Interviewer: What is the target?

Designer: A MazG-like family protein from Carboxydocella, possibly just one domain of it.

Interviewer: And the site?

Designer: A helical surface mixing nonpolar and charged side chains, approached by a nanobody. Both the structures and the verdicts on whether a swap raises, lowers or preserves binding come from computation, not measurement.

Interviewer: The target sequence is: MNKEDLLNETMASLAEYLPKLIAGCQKIAEQFHTADEASAMQLLPAAIEGLEWVITAVSELQKFGLLTEIDPSKLTMHFSELESALANRDYILLGDLLEYEIVPVLEEWLDN

The starting nanobody, our first baseline, is: EVQLVESGGGLVQAGGSLRLSCVASGIGSGLYDVAWYRQPPGNERDWVATIGIGSTSYADSVKGRFTVSRDNAKNTLYLQMNSLEPEDTATYYCWDLFGDIWGQGTLVTVSS

The predicted pose of the binder on its target:
């Protein structure tokens, strides 16, 4: 697979995956907010992997001049607070971070 | 609405191979963050494998014998099962994590 095919595939995967990741984060946030913590914790690792993948995909595409208007740090800036909320078992804060901080950034990226 | 339909189950002798399919239909049906689970007769559902956007993971009991793959053109997830053992006898389900949608299951029976 040549480099241009890989870039096109990464762009297509990113566009296809963002809506699913957004829906996943929203679902997990609702689960935390309605005290269904067991279900939320079952899904959270997949959502975290998705967030990491999206950041990596954007960063890789930017090395080749694509998506230059997107700032990955707007997403990564929330990761330490997510980690702290998880360590403190602050499930309401986890839900708030996902719904009100993470999802809006992802939605902005999807629209570009 | 998204629907998942498993197929490919059947009777197979120990040491044999079988490939299961999970076909997704409906709007928004990309096959990321989908898991295979199995329910042995009279037992709880056990996690088998998860295909995420960036990685695939497997339960220790199937690692090296089972492989998950995806055909996006057919909107189908595959579970290739090799070196089957009687302990692999179960109803196999695919589960869309973020949509919380389960398939109906497909029965695999491994005989000695």
């Amino acid at each position: 697979m040549n480099k241009e095919d890989l870039l096109n595939e990464t762009m297509a995967s990113l566009a296809e995956y963002l809506p699913k990741l957004i829906a996943g984060c929203q679902k997990i946030a609702e689960q935390f907010h309605t005290a269904d913590e067991a279900s939320a914790m079952q899904l959270l690792p997949a959502a975290i992997e998705g967030l990491e993948w999206v950041i990596t995909a954007v960063s890789e595409l930017q090395k080749f001049g694509l998506l230059t208007e997107i700032d990955p740090s707007k997403l990564t800036m929330h990761f330490s607070e997510l980690e702290s909320a998880l360590a403190n078992r602050d499930y309401i804060l986890l839900g708030d971070l996902l719904e009100y901080e993470i999802v809006p950034v992802l939605e902005e990226w999807l629209d570009n | 609405e998204v629907q998942l339909v498993e197929s490919g189950g059947g009777l197979v002798q120990a040491g044999g191979s079988l490939r299961l399919s999970c076909v997704a239909s409906g709007i928004g049906s990309g096959l990321y963050d989908v898991a295979w689970y199995r329910q042995p007769p009279g037992n709880e559902r056990d996690w088998v494998a998860t295909i995420g956007i960036g990685s695939t993971s497997y339960a220790d009991s199937v690692k090296g014998r089972f492989t998950v793959s995806r055909d996006n053109a057919k909107n189908t997830l595959y579970l290739q099962m090799n070196s089957l053992e009687p302990e692999d006898t179960a109803t196999y389900y695919c589960w869309d994590l973020f949509g919380d949608i389960w398939g109906q299951g497909t029965l695999v029976t491994v005989s000695s």

Numbering runs sequentially along each chain, and swaps are always in the nanobody. Is p.Tyr32Glu + p.Phe98Leu predicted to harm or help the complex?

Designer: To harm it greatly, leaving no reliable pose. In the baseline, CDR1's Tyr32 rests against target Glu16 and Tyr17, while CDR3's Phe98 lies across target Lys20, Leu21, Gly24, Ala46 and Ala47. Glutamate may be repelled by Glu16, though either swap could be responsible.

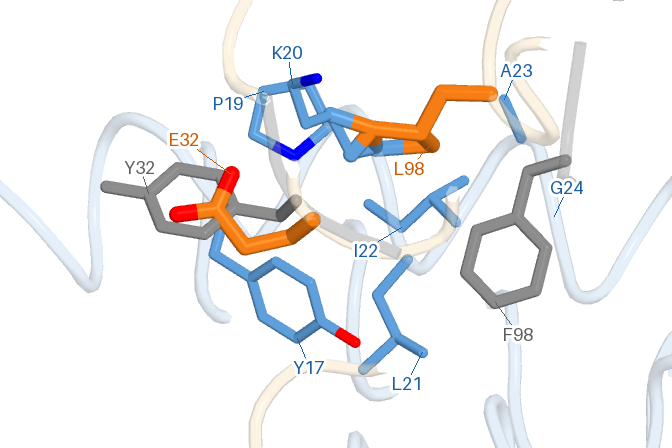
The p.Phe98Leu + p.Tyr32Glu swaps near target Tyr17, Lys20 and Leu21, with old side chains gray, new ones orange and target residues blue. In every panel, a dashed line is a polar contact in that particular model; only those that persist from model to model count as bonds in the text.

Interviewer: Could p.Tyr32Asp + p.Phe98Leu weaken the interaction?

Designer: Yes, the prediction is far weaker, again without a trustworthy pose. Aspartate likewise replaces a ring with an acid beside target Glu16, but the shared leucine remains a suspect.

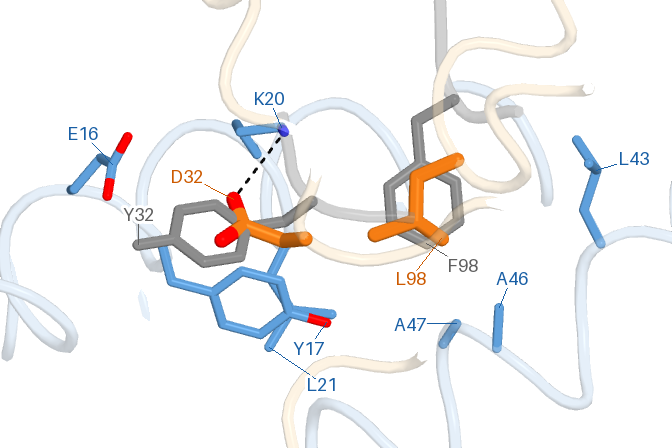
The p.Phe98Leu + p.Tyr32Asp swaps with target Glu16, Tyr17 and Leu21.

Interviewer: Does p.Gly54Ala + p.Leu97Ile + p.Phe98Leu outperform the baseline?

Designer: Yes, it is predicted to bind better, and becomes the baseline. CDR2's Ala54 settles against target Glu49, which glycine only grazed. CDR3's Ile97 keeps target Leu43 and adds Ala46, while Leu98 trades Lys20 for Tyr17. Framework Tyr37 loses its hydrogen bond to target Gln42, but Gly28's backbone gains one to Lys20. No swap earns sole credit, yet leucine is evidently tolerated, pointing to the acids at 32 in the earlier losses.

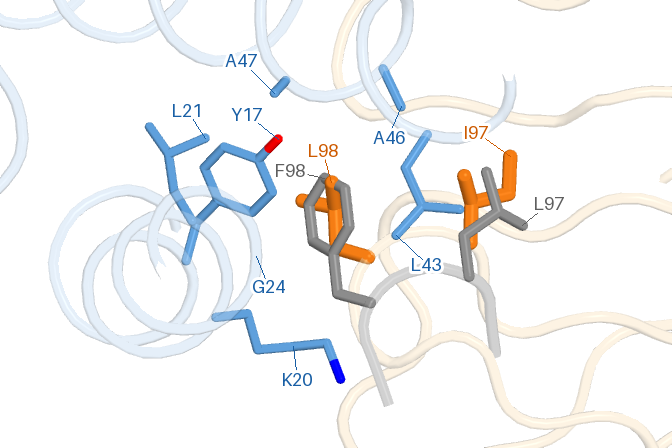
The p.Phe98Leu + p.Leu97Ile swaps with target Tyr17, Leu43 and Ala46.

Interviewer: How does predicted binding shift, if at all, with p.Asp33Thr + p.Ala54Gly + p.Ile97Leu?

Designer: Sharply downward, with no dependable pose. Two swaps restore starting residues, so suspicion falls on replacing CDR1's Asp33. Despite lying near the similarly charged target Glu49, it hydrogen-bonds to Tyr17, which threonine may fail to do.

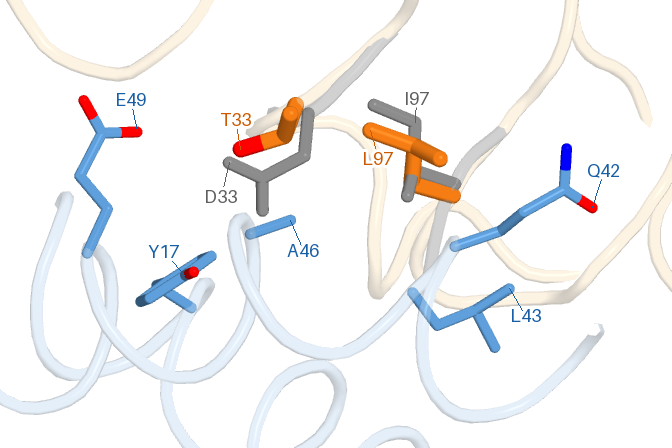
The p.Asp33Thr + p.Ile97Leu swaps, laid onto the baseline pose, with target Tyr17, Leu43 and Ala46.

Interviewer: Is p.Tyr32His + p.Asp33Tyr harmful or helpful?

Designer: Very harmful in the prediction, and the pose is uncertain. Tyr32 hydrogen-bonds to target Glu16, and Asp33 to Tyr17. Histidine is shorter than tyrosine, and tyrosine much bulkier than aspartate, so both bonds may be disrupted.

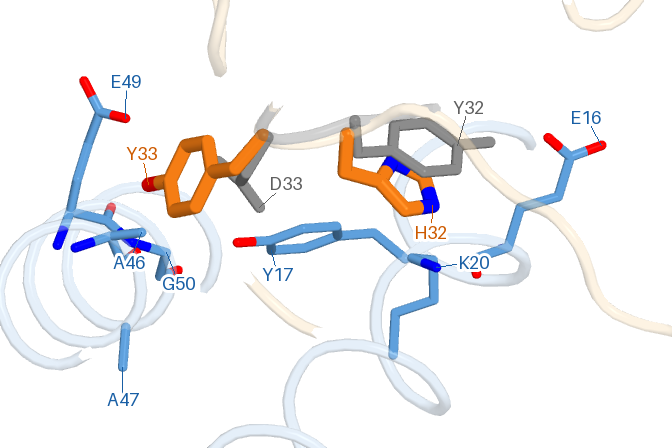
The p.Asp33Tyr + p.Tyr32His swaps, overlaid on the baseline pose, with target Glu16 and Tyr17.

Interviewer: Could p.Gly30Asn + p.Gly52Leu weaken the interaction?

Designer: Unlikely; it is expected to strengthen it, and both swaps carry forward. CDR1's Asn30 keeps glycine's backbone hydrogen bond to target Lys20 and adds side-chain bonding and packing there, although Gly28's bond goes. CDR2's Leu52 covers target Ala46 and Glu49, where glycine offered almost nothing, and Ala54's backbone now bonds to Glu49. Both swaps plausibly fill unused space.

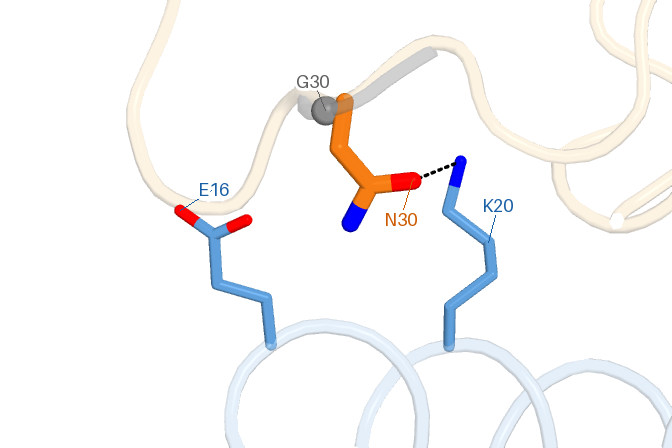
The p.Gly30Asn swap with target Glu16 and Lys20.

Interviewer: Does p.Ile53Leu + p.Ala54Gly outperform the baseline?

Designer: No, it is predicted to fall far short. Leu53 keeps isoleucine's contacts with target Tyr17 and Trp53 but loses Glu49. Gly54 gives up alanine's packing and backbone bond to Glu49. Altered branching and a more flexible backbone may loosen CDR2.

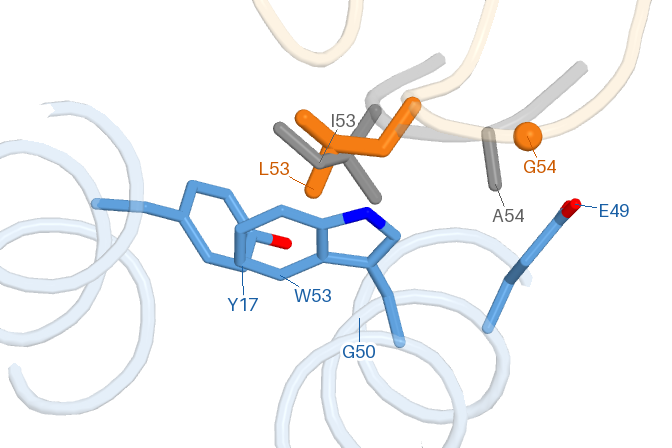
The p.Ile53Leu + p.Ala54Gly swaps with target Tyr17, Glu49 and Trp53.

Interviewer: Which way does binding move, if at all, with p.Ile53Thr + p.Gly99Asp?

Designer: Downward, by the prediction. CDR3's Gly99 hardly meets the target, whereas Asp99 forms a salt bridge with its Lys20, and Asp100 gains one with Lys27. But the smaller, polar Thr53 loses target Glu49, and Asn30's side-chain bond to Lys20 disappears. The new charge pairs apparently do not compensate.

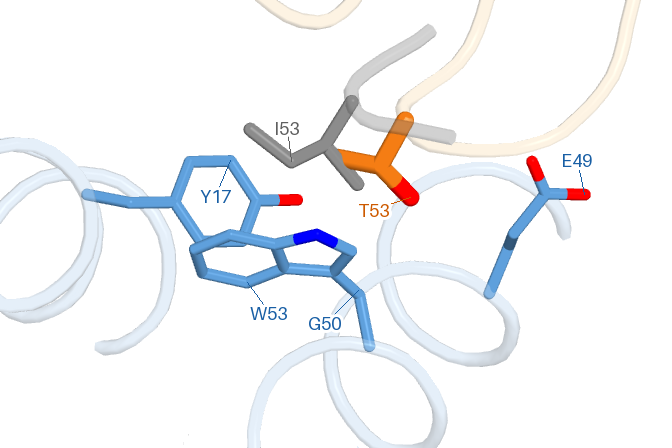
The p.Ile53Thr swap with target Tyr17, Glu49 and Trp53.

Interviewer: Would p.Ser29Ala + p.Leu52Arg + p.Leu98Phe harm or help?

Designer: It is predicted to harm binding. CDR1's position 29 goes from no steady contact to brushing target Glu16. Arg52 keeps leucine's partners and adds Pro45, with no salt bridge to Glu49, while Phe98 touches the same residues as Leu98. Asp33 loses target Ala46, and Tyr37 regains its bond to Gln42. These contacts offer no clear explanation.

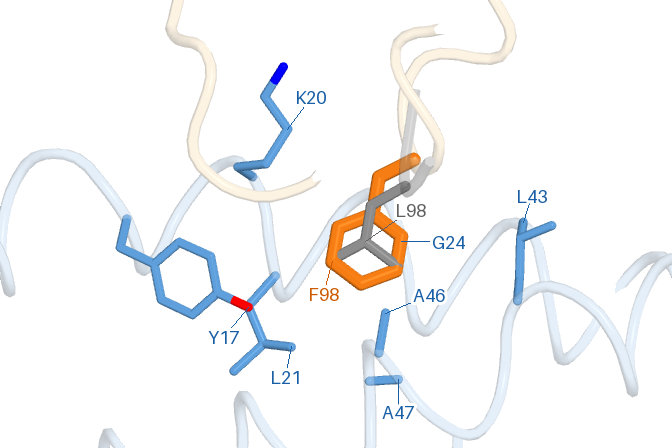
The p.Leu98Phe swap with target Leu21, Ala46 and Ala47.

Interviewer: Might p.Leu52Asn + p.Leu98Phe weaken the interaction?

Designer: Yes, severely in the model. Phe98 again keeps the same partners. Asn52 hydrogen-bonds to target Glu49 but gives up leucine's packing there and on Ala46, while Ile53's packing and Ala54's bond to Glu49 also go. Leucine's nonpolar bulk may help seat the whole loop.

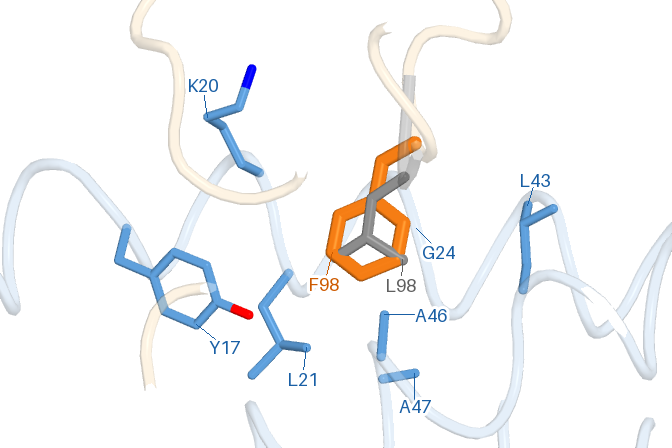
The p.Leu98Phe swap with target Lys20, Leu21 and Gly24.

Interviewer: Does p.Ala54Arg + p.Asp96Tyr + p.Leu98Gln beat the baseline?

Designer: No, its predicted binding is far poorer, with no credible pose. It removes the salt bridge from CDR3's Asp96 to target Lys20, puts a polar amide at the mostly nonpolar patch around Leu21, and may crowd Glu49 and Trp53 with arginine. Any of these could matter.

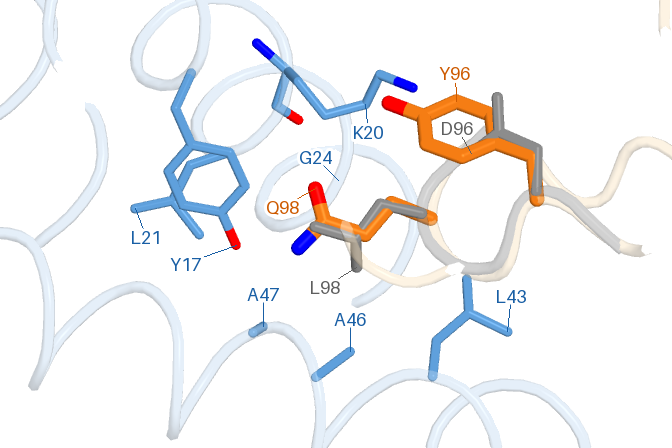
The p.Leu98Gln + p.Asp96Tyr swaps, placed on the baseline pose, with target Lys20, Leu21 and Ala47.

Interviewer: How does predicted binding respond to p.Leu52Val + p.Asp96Arg?

Designer: It drops steeply, and no pose is convincing. Arginine likely turns attraction to target Lys20 into repulsion, and the shorter valine may cover less of Ala46 and Glu49.

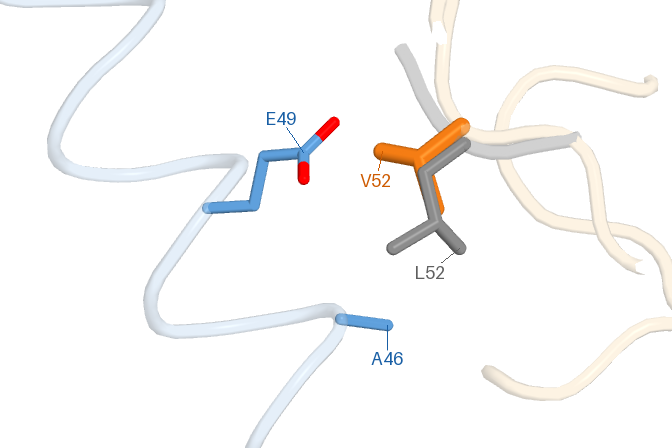
The p.Leu52Val swap, set onto the baseline pose, with target Ala46 and Glu49.

Interviewer: Is p.Asn30Ser + p.Ser55Met harmful or helpful?

Designer: Harmful, according to the model. Ser30 keeps the backbone bond to target Lys20, but its side chain bonds to Glu16 instead. In CDR2, Ser55 hydrogen-bonds to target Glu49 through backbone and hydroxyl, whereas methionine merely leans on it. Ile53 and Ala54 also stop packing there, suggesting that serine steadies the loop.

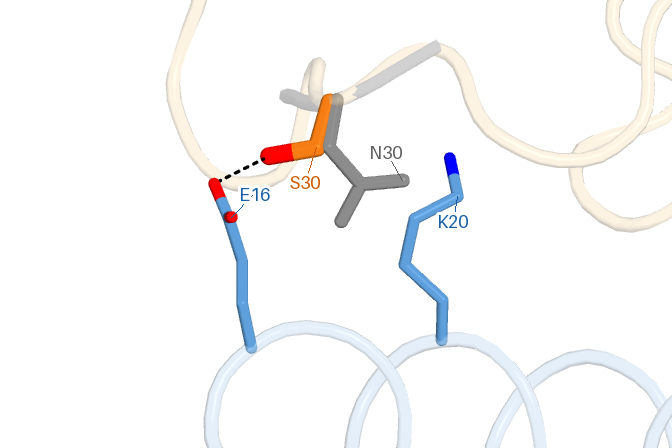
The p.Asn30Ser swap with target Glu16 and Lys20.

Interviewer: Could p.Tyr32Asn + p.Ser55Tyr weaken the interaction?

Designer: Yes, a large loss is expected. Asn32 still touches target Tyr17 and gains a backbone bond to Lys20, but abandons Glu16. Tyr55 replaces serine's bonds to Glu49 with simple packing, and Ile53 and Ala54 again lose their packing there. The hold on both target glutamates seems to suffer.

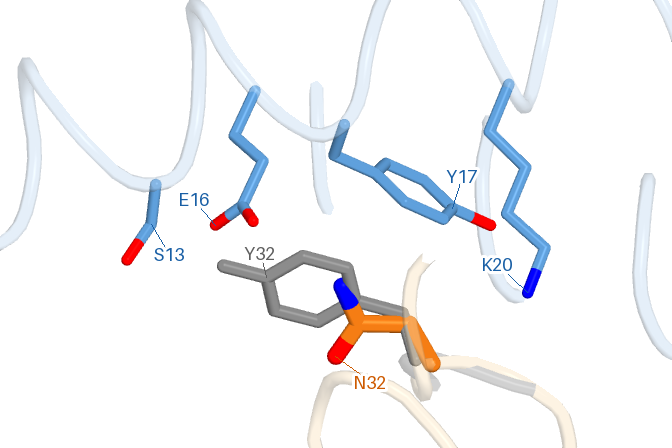
The p.Tyr32Asn swap with target Glu16, Tyr17 and Lys20.

Interviewer: Does p.Val34Ala + p.Gly99Ser outperform the baseline?

Designer: Yes, it comes out ahead in predicted binding and is the new baseline. CDR1's position 34 has no steady target contact either way, and Ser99 only skims target Lys20 and Lys27, much as glycine skimmed Lys27. Gly28 regains its bond to Lys20 and Leu98 reaches Tyr17, while Asn30 loses its side-chain bond to Lys20. Direct contacts don't explain the gain; loop shape might.

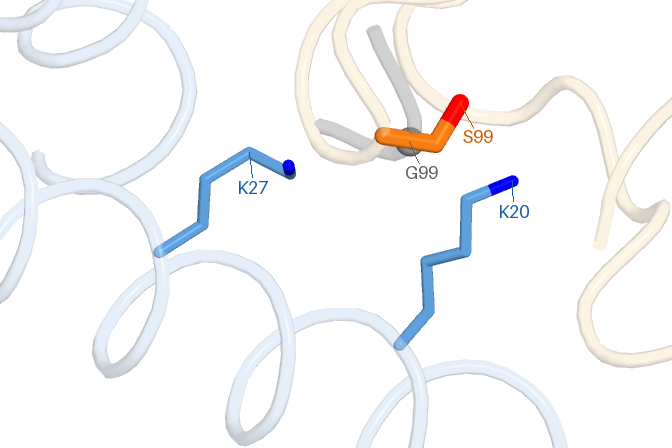
The p.Gly99Ser swap with target Lys20 and Lys27.

Interviewer: What shift, if any, comes with p.Asn30Gly + p.Ile53Tyr + p.Ser99Gly?

Designer: A large predicted fall. Gly30 retains only the backbone bond to target Lys20, and Gly99 remains marginal. Tyr53 bonds to target Glu49 through its backbone, but leaves Tyr17 for Glu52, while Leu98 loses Gly24 and Ala47. The larger ring may displace the nanobody, though the glycines could contribute.

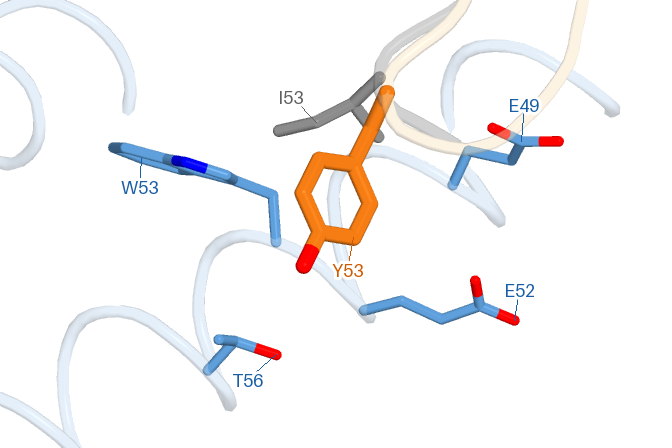
The p.Ile53Tyr swap, with the old binder laid onto the new pose, beside target Glu49, Glu52 and Trp53.

Interviewer: Does p.Ile97Phe + p.Leu98Phe harm or help?

Designer: It does heavy harm in the prediction. Phe97 keeps target Leu43 and Ala46, but Phe98 loses Tyr17, and neighbouring Asp100 comes off Lys27 and Leu43. Adjacent rings may be too bulky for CDR3 to sit closely.

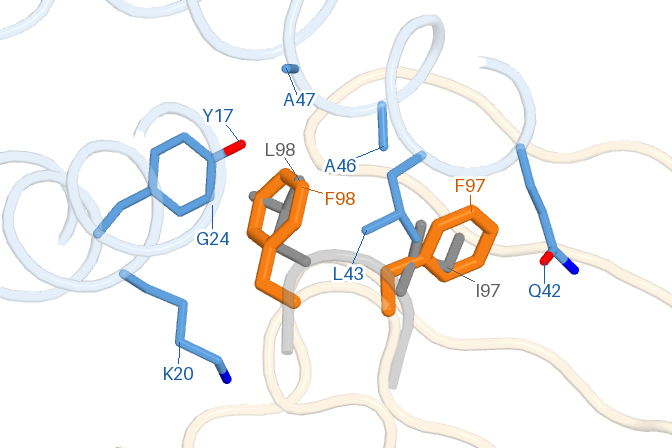
The p.Leu98Phe + p.Ile97Phe swaps with target Tyr17, Leu43 and Ala46.

Interviewer: Could p.Ser55Phe + p.Leu98Phe + p.Asp100Tyr weaken the interaction?

Designer: Yes, it likely weakens it greatly. Phe98 keeps leucine's partners, and CDR3's Tyr100 adds hydrogen bonds to target Ser39 and Gln42. But Phe55 scarcely reaches target Glu49, losing serine's bonds, and Ala54 lets go of it too. The CDR2 losses probably outweigh the additions.

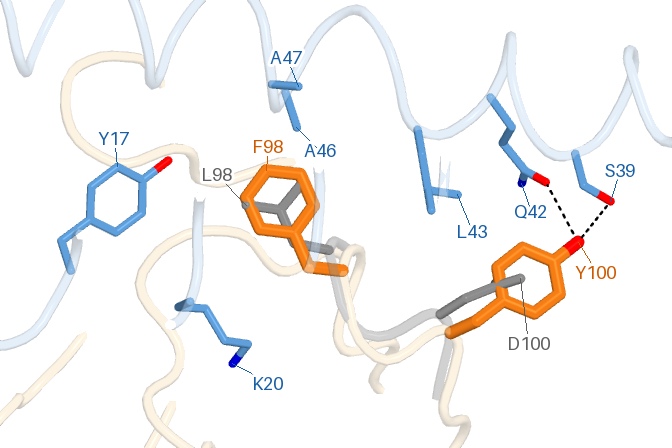
The p.Leu98Phe + p.Asp100Tyr swaps with target Ser39, Gln42 and Leu43.

Interviewer: Does p.Asn30Tyr + p.Leu52Phe outperform the baseline?

Designer: No, it is predicted to do far worse, with no reliable pose. Asn30 fits against target Lys20 and bonds to Glu16's backbone, while Leu52 rests on Ala46 and Glu49. Rigid rings may not fit one or both spaces.

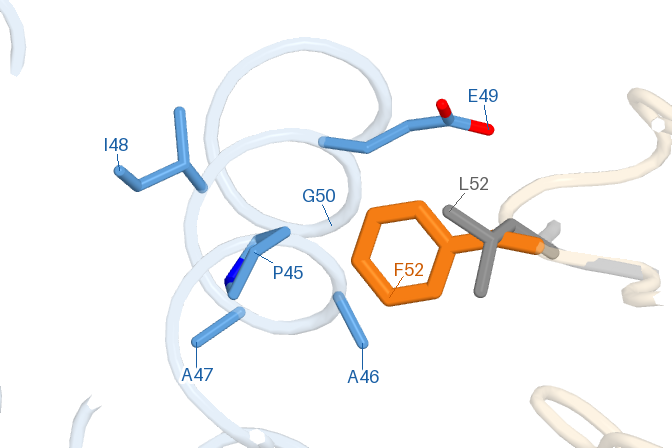
The p.Leu52Phe swap, superposed on the baseline pose, with target Ala46 and Glu49.

Interviewer: Which candidate is best overall?

Designer: The one carrying p.Gly30Asn + p.Val34Ala + p.Gly52Leu + p.Gly54Ala + p.Leu97Ile + p.Phe98Leu + p.Gly99Ser. It has a confident modelled interface and is predicted to bind far better than the start.

Its sequence is: EVQLVESGGGLVQAGGSLRLSCVASGIGSNLYDAAWYRQPPGNERDWVATILIASTSYADSVKGRFTVSRDNAKNTLYLQMNSLEPEDTATYYCWDILSDIWGQGTLVTVSS

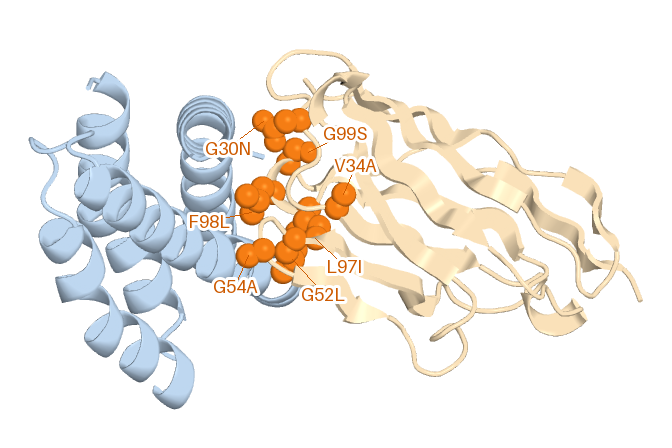
The whole final complex, with the target pale blue, the nanobody pale orange and side chains differing from the start as orange spheres.

Interviewer: What does this target want from a binder?

Designer: The predictions favor close packing by modest side chains, framed by well-placed polar bonds. In CDR1, that means Asn30 against target Lys20, Tyr32's ring and hydroxyl at Glu16, and Asp33 bonding to Tyr17. In CDR2, they favor nonpolar Leu52, Ile53 and Ala54 around target Glu49, with Ile53 also meeting Tyr17 and Trp53, and a small hydrogen-bonding serine at 55.

In CDR3, they favor Asp96 opposite target Lys20, and aliphatic Ile97 and Leu98 over the patch formed by Leu21, Gly24, Leu43, Ala46 and Ala47, flanked by Trp95 and Asp100. Ala34 and Ser99 may help indirectly.

Because the swaps came in groups, blame on any one is an inference. Still, the predictions argue against acids at 32, removing the aspartates at 33 or 96, bulky replacements at 55, and added rings at 30, 52, 53 or 97. Extra bonds elsewhere do not appear to repay a loosened hold on target Glu49.